A nanobody for a DUF86 protein, step by step

The target was a DUF86 domain-containing protein from Cyanobacteriota, and the site was a largely helical surface with a mix of hydrophobic, polar and charged side chains. All structures and binding outcomes here were computed, not measured.

Target sequence: MYDRSLILELLLEVEEAIRRIERRFEDIAQPDDFMASDEGIDRLDAISMMLIAISENIRRIHKIVGDELFDRYPDVNWSDVKGIRNILAHDYFDIDPEEVYQICSTDIAVLKRELEKMRYDIFQA

Starting nanobody, numbered sequentially rather than by an antibody scheme: QVQLQESGGGLVQAGGSLRLSCAASGSSIRNTAMTWYRQAPGKQREWVATMIVSGATKYASSVEGRFTLSRDNAKNTVYLQMNSLKPEDTAVYYCNLLRGRADYWGQGTQVTVSS

Predicted structure:
């Protein structure tokens, strides 16, 4: 048995980070929009920091609950989530806007949906 | 393995409408972003519209208010409804499917808008 209280806290932090990513991505139509203005660059930077924070919380949850729980949600590539720094950039000043756009366009909504299922399965089932 | 088939193009008078379809096979569109691009002869490919995984839609300013994206998960198909067509909308329209960092392209469908 694992600490449900800590897992819930970590999940809720991830859900909030996703909400903040979705708001910042609303006005981004194409990858080039990130670099087209100072506001776009601010959004890119904020989203990237939130992706890293999500990764940290997911690694902490995984350490507590193990592979068996995560394997039940195969629509998410958990290795990619945990290794987000390598996907975004090797250097924190060299973030690829195309990679961030792709993550925001596809992976974030999948992660949101599957984490909601995970939270439900742990706490409300 | 993933294949995209566009259809619904054709010749139409200015002011008319067409509905493009992009049918996917080899992958569910449920976890994908689906994008339409267009390319007129001698021009660079132009982004038209995107539906991201959440279902939110984004449009180029040149088509906003006239074009509408939708999808049918049961048919594994994305649609582009094109209303109030203009001669400058004449192009080959391409469907792109993005799953994670992998993307796939269809062969395109011709849209010709006569004045």
């Amino acid at each position: 048995m694992y600490d449900r209280s800590l897992i819930l806290e970590l999940l809720l932090e991830v859900e909030e980070a996703i909400r903040r990513i979705e708001r910042r991505f609303e006005d981004i139509a194409q990858p080039d929009d990130f670099m087209a203005s100072d506001e776009g660059i601010d959004r890119l930077d904020a989203i990237s920091m939130m992706l890293i924070a999500i990764s940290e919380n997911i690694r902490r949850i995984h350490k507590i609950v193990g592979d068996e729980l995560f394997d039940r949600y195969p629509d998410v590539n958990w290795s990619d989530v945990k290794g987000i720094r390598n996907i975004l950039a090797h250097d924190y000043f060299d973030i690829d806007p195309e990679e961030v756009y792709q993550i925001c366009s596809t992976d974030i909504a999948v992660l949101k949906r599957e984490l909601e299922k995970m939270r439900y399965d742990i706490f409300q089932a | 393995q993933v294949q995209l088939q566009e259809s619904g193009g054709g010749l139409v008078q200015a002011g008319g409408s067409l509905r493009l379809s992009c049918a996917a096979s080899g992958s569910s569109i449920r976890n994908t972003a689906m994008t339409w691009y267009r390319q007129a002869p001698g021009k660079q490919r132009e982004w038209v519209a995107t539906m991201i995984v959440s279902g939110a839609t984004k449009y180029a300013s040149s088509v906003e208010g006239r074009f509408t994206l939708s999808r049918d998960n049961a048919k594994n198909t994305v649609y582009l409804q094109m209303n109030s067509l203009k001669p400058e909308d004449t192009a080959v329209y391409y469907c792109n499917l993005l799953r994670g960092r992998a993307d796939y392209w269809g062969q395109g469908t011709q849209v010709t808008v006569s004045s």

In the starting model, all three of the nanobody's binding loops met the target. N31 in CDR1 hydrogen bonded to target D75 and R113. In CDR2, V53 made a backbone-to-backbone hydrogen bond with target S105, while K58 bonded to the backbone of target F25, E26 and I28. R101 in CDR3 formed a salt bridge with target E99. Each step below made substitutions in the best design so far and was judged against it.

Step 1 changed I to H at position 52 and G to W at position 100. I52, in CDR2, had rested against target F25 and S105, while G100, in CDR3, only grazed target T106 and D107. The variant ranked far worse. It could not be placed reliably on the target, so there were no trustworthy contacts to explain the result.

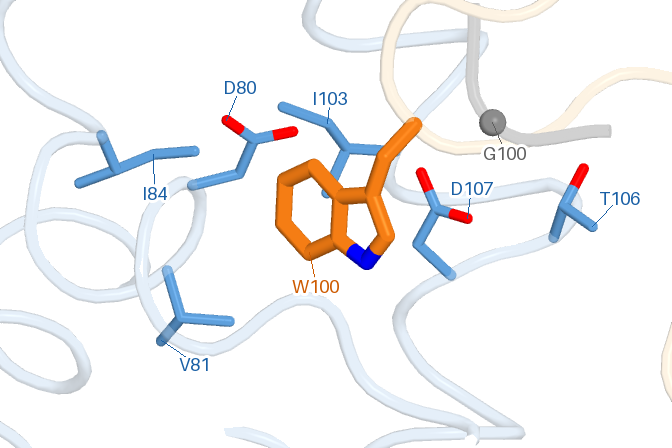
G to W at position 100, with the old side chain gray, the new one orange, and target residues including D80, I84 and I103 blue. Dashes in these pictures mark polar contacts in a single prediction; the description keeps to bonds found in a majority of the models.

Step 2 returned to the starting design with I to H at position 52, L to Y at position 98 and G to W at position 100. The additional residue replaced, L98 in CDR3, had touched target Q102 and T106. The predicted effect was strongly negative, and the binding geometry was again uncertain. Adding the tyrosine did not rescue the other two substitutions.

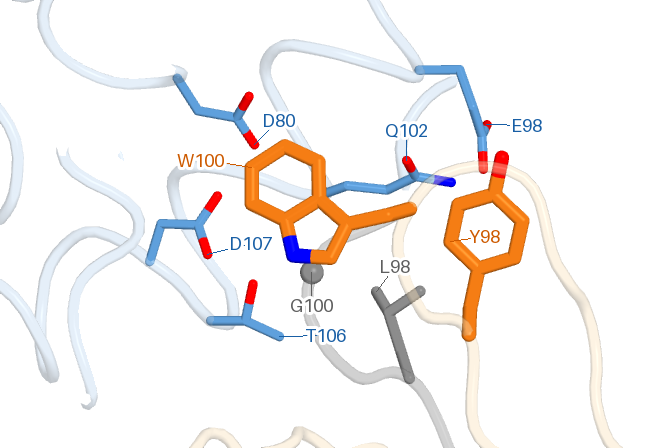
G to W at position 100 and L to Y at position 98, overlaid on the earlier pose near target Q102, T106 and D107.

Step 3 paired T to F at position 32 with G to W at position 100. T32, in CDR1, had no lasting contact with the target, and G100 had only its light brush with target T106 and D107. This design ranked better, and both substitutions were carried forward.

W100 now lay against target D80, I84, I87, Q102, I103 and D107, with a hydrogen bond to E99 and a backbone hydrogen bond to T106. Next door, binder R99 gained a salt bridge to target D107 and a hydrogen bond to the backbone of target D75. Some packing was lost, between binder W47, K58 and L98 and target A29, F25 and T106, respectively. Tryptophan plausibly suited this patch because its broad ring can cover isoleucines while its NH bonds to an acidic neighbor. Still, although F32 made no steady contact, it may have shaped the loops, so the gain belonged to the pair.

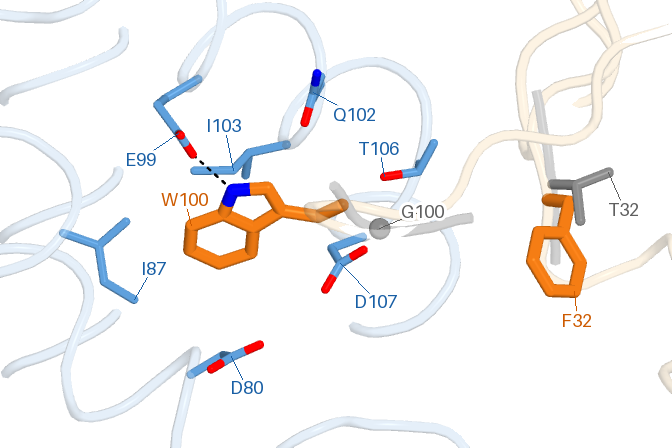
G to W at position 100 and T to F at position 32, with target residues including D80, I87, E99 and I103.

Step 4 made two substitutions in this new background, I to H at position 52 and L to Y at position 98. I52 had still been touching target F25 and S105, and L98 target Q102. The pair was predicted to be very damaging and was dropped. No dependable arrangement of the complex emerged to show why.

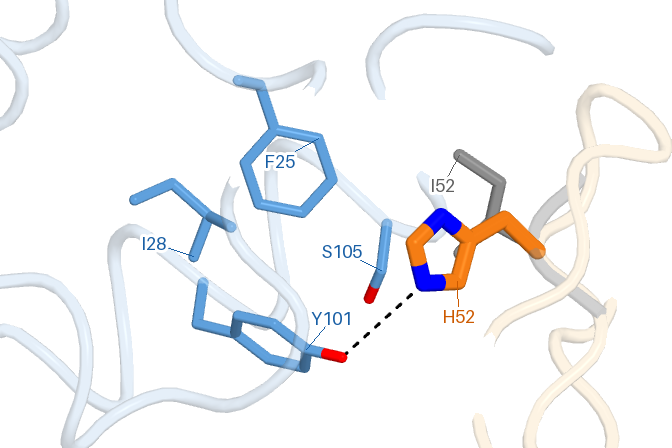
I to H at position 52, beside target F25, I28, Y101 and S105.

Step 5 tried N to Y at position 31 and I to N at position 52. N31 had touched target D75 and hydrogen bonded to R113, and I52 lay on target F25 and S105. The variant ranked far worse, with its placement unresolved. Losing a compact polar contact, or the hydrophobic cover over target F25, could have been responsible.

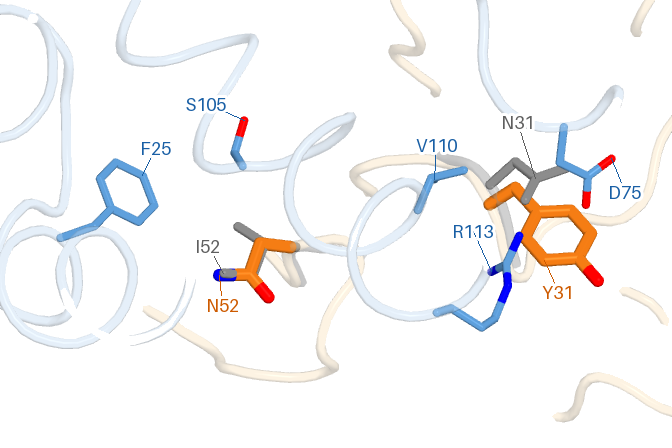
N to Y at position 31 and I to N at position 52, overlaid on the earlier pose near target F25, D75, S105 and R113.

Step 6 combined M to S at position 34, I to H at position 52 and L to Y at position 98. M34, in CDR1, had no persistent target contact, while I52 met target F25 and S105, and L98 met target Q102. The predicted effect was strongly positive, and all three joined the best design so far.

H52 kept the contacts with target F25 and S105 and added a hydrogen bond to Y101. Y98 lay against target Q102 and T106 and hydrogen bonded to S105. Both side chains are rings with polar groups, which seems a good match for a surface offering both packing and hydroxyl partners. Binder W100 also gained a backbone hydrogen bond to target D107, binder R99 shifted its packing from target D107 to T106 while keeping its salt bridge, and framework W47 lost touch with target Q30.

The only difference from step 4 was S34, so the serine was decisive in this combination. Its contacts did not explain this, since it made no steady ones with the target. Perhaps a smaller residue within the nanobody gave the loops room to seat the two rings.

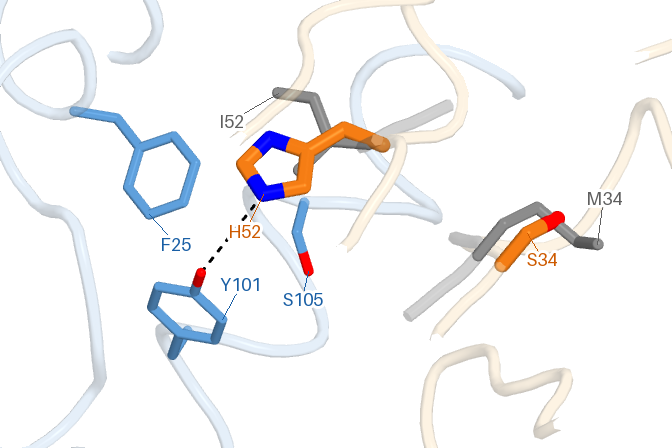
I to H at position 52 and M to S at position 34, with target F25, Y101 and S105.

Step 7 changed Y to R at position 98 and W to Y at position 100. Y98 had bonded to target S105, while W100 covered target D80, I84, I87 and I103 and bonded to E99. Together the substitutions were expected to hurt badly, and the step 6 design stayed. No reliable complex was predicted, but arginine lacks the phenol ring, and tyrosine may have been too small to span the tryptophan's patch.

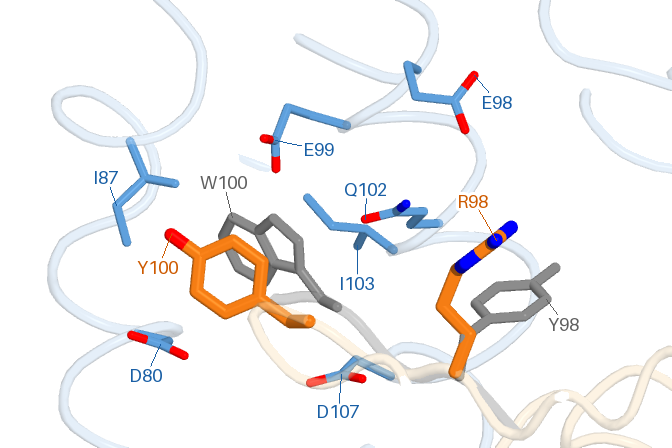
W to Y at position 100 and Y to R at position 98, overlaid on the earlier pose near target I87, E99, Q102 and I103.

Step 8 introduced R to L at position 30, S to T at position 54 and R to S at position 99. R30 had formed a salt bridge with target D75, and S54 just brushed target A109. R99 had paired with target D107 and bonded to the backbone of D75. This variant ranked far worse and had no clear docking position. Removing two positive partners of the target's aspartates was a plausible cause.

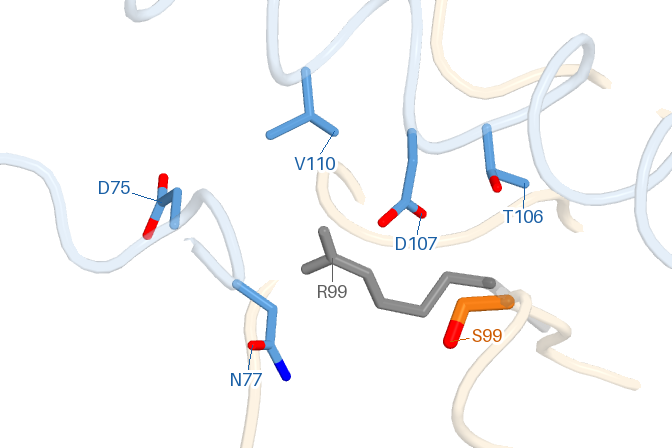
R to S at position 99, overlaid on the earlier pose near target D75, T106 and D107.

In step 9 the substitutions were R to K at position 30, N to T at position 31 and Y to R at position 98. R30 and N31 had both engaged target D75 and R113, and Y98 had met target Q102, S105 and T106. The predicted effect was heavily negative, leaving the interface undefined. Lysine preserves charge and threonine polarity, but neither preserves hydrogen bond geometry. The arginine at position 98, shared with step 7, was another suspect.

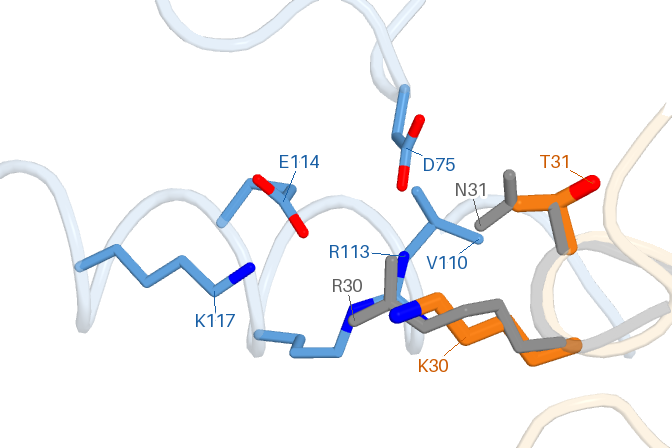
R to K at position 30 and N to T at position 31, overlaid on the earlier pose near target D75, R113 and K117.

Step 10 made V to G at position 53, Y to L at position 98 and R to K at position 99. V53 had nestled against target T106, A109 and V110, while Y98 bonded to target S105 and R99 to D75 and D107. The set was predicted to be severely damaging, and the model gave no firm contacts. Each change could have cost something: the valine's packing, the tyrosine's hydroxyl, or the arginine's ability to bridge two partners.

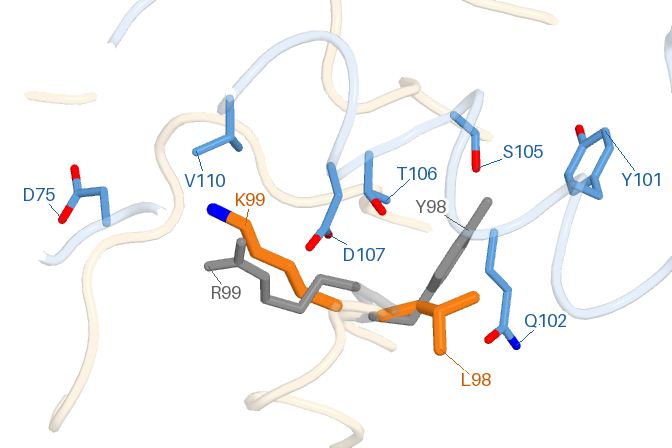
Y to L at position 98 and R to K at position 99, overlaid on the earlier pose near target D75, Q102, S105 and D107.

Step 11 tested R to Q at position 30 with W to I at position 100. R30 had paired with target D75, and W100 had covered the target's isoleucine patch. The design ranked far worse, with no convincing bound position. Glutamine cannot form a salt bridge, and isoleucine, though hydrophobic, has neither the reach nor the side-chain NH of tryptophan. Either loss might have mattered.

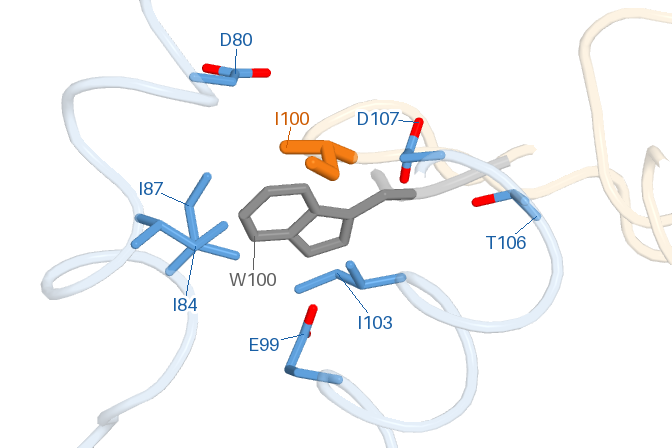
W to I at position 100, with target residues including I84, I87, E99 and I103.

Step 12 changed Y to W at position 98 and R to I at position 101. Y98 had sat against target Q102 and T106 and bonded to S105. R101, originally paired with target E99, by now leaned on target I87. These substitutions were expected to hurt greatly, and the complex was too uncertain to read. Tryptophan may have been too bulky at position 98, or the positive charge at position 101 may still have been useful near the target's acidic residues.

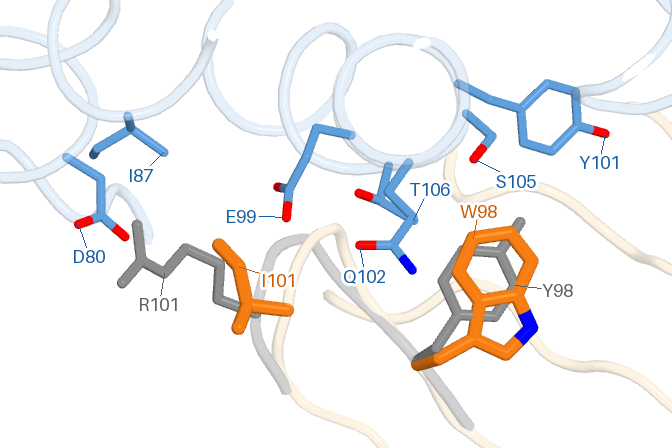
Y to W at position 98 and R to I at position 101, overlaid on the earlier pose near target I87, E99, Q102 and S105.

Step 13 brought R to E at position 30 and R to T at position 99. R30 had paired with target D75 but also sat near the like charges of target R113 and K117, while R99 paired with target D107. The predicted effect was strongly negative, with no settled placement. Glutamate might have eased one repulsion only to create another with target D75, and threonine could not replace the salt bridge to D107.

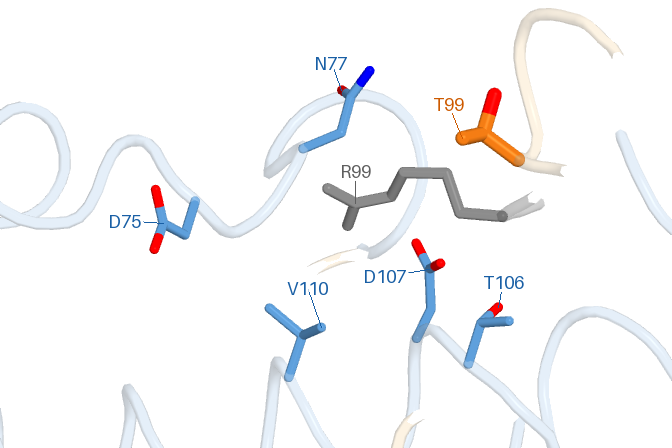
R to T at position 99, overlaid on the earlier pose near target D75, T106 and D107.

Step 14 changed Y to D at position 98, W to A at position 100 and R to F at position 101. Y98 had contacted target Q102, S105 and T106, W100 the isoleucine patch, and R101 target I87. The result ranked far worse and could not be docked with confidence. Stripping away two large rings while making CDR3 more negative probably suited this partly hydrophobic, partly acidic surface poorly.

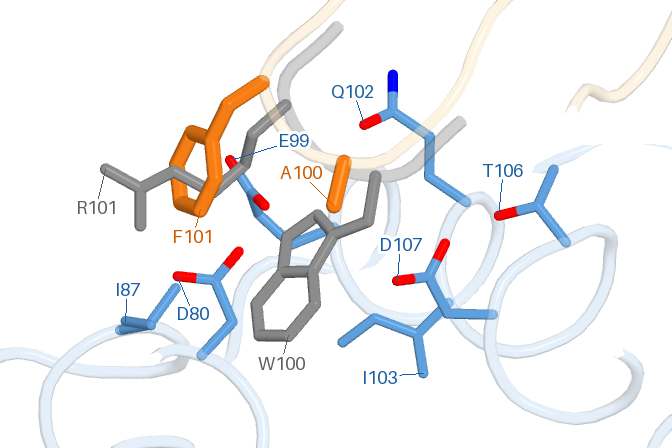
W to A at position 100 and R to F at position 101, overlaid on the earlier pose near target D80, I87, E99 and I103.

Step 15 tried R to N at position 99 and R to H at position 101. The first arginine had linked target D75 and D107, and the second touched target I87. The pair was predicted to be highly damaging. New contacts could not be established, but both replacements are shorter and mostly uncharged, which may have weakened attraction to the acidic site.

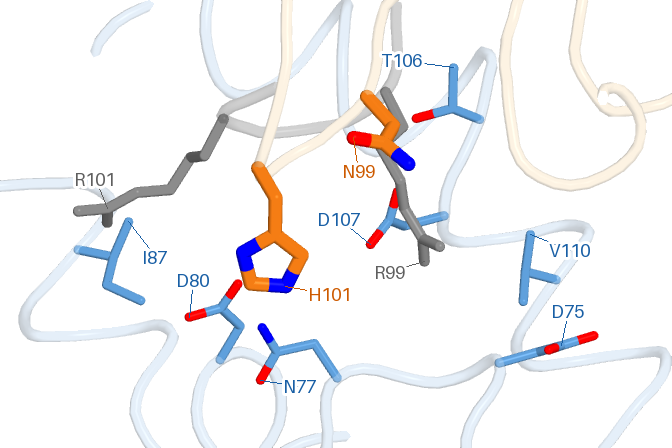
R to N at position 99 and R to H at position 101, overlaid on the earlier pose near target D75, D80, I87 and D107.

Step 16 combined R to L at position 99 with W to F at position 100. R99 had held the salt bridge to target D107, and W100 had bonded to target E99 while covering the isoleucines. The variant ranked far worse, and its binding mode was unclear. Both new side chains can pack, but neither can hydrogen bond, suggesting that hydrophobic bulk alone was not enough.

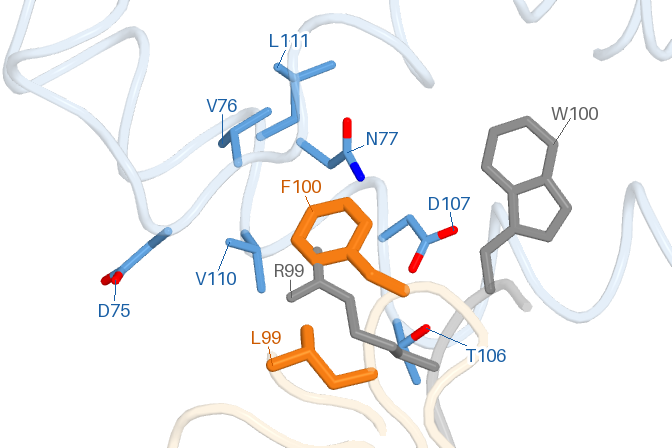
W to F at position 100 and R to L at position 99, with target residues including D75, T106, D107 and V110.

The best design overall was the one from step 6. It carried T to F at position 32, M to S at position 34, I to H at position 52, L to Y at position 98 and G to W at position 100. It ranked far better than the start, though its predicted interface was only moderately confident.

Final sequence: QVQLQESGGGLVQAGGSLRLSCAASGSSIRNFASTWYRQAPGKQREWVATMHVSGATKYASSVEGRFTLSRDNAKNTVYLQMNSLKPEDTAVYYCNLYRWRADYWGQGTQVTVSS

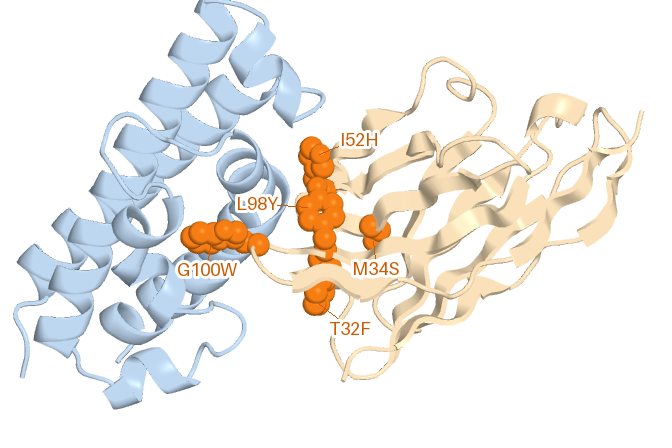
The whole final complex, with the target pale blue, the binder pale orange, and the side chains that differ from the start as orange spheres.

For this target, the predictions favored a CDR3 that combines polar aromatic rings with positive charge: Y98 bonding to target S105, R99 bridging target D75 and D107, W100 covering target I84, I87 and I103 while bonding to E99, and R101 beside target I87. In CDR2 they favored H52 against target F25 and Y101, with a small hydrophobic V53 against target A109 and V110. In CDR1, the charged R30 and polar N31 engaged target D75 and R113. Support from behind the interface also counted, since H52 and Y98 were predicted to be advantageous only alongside the small S34.

The predictions argued against combinations that remove the binder's arginines at positions 30, 99 and 101, shrink W100 or replace Y98, even with similar side chains. Because those substitutions always came in groups, the warning is firmer for the combinations than for any single residue.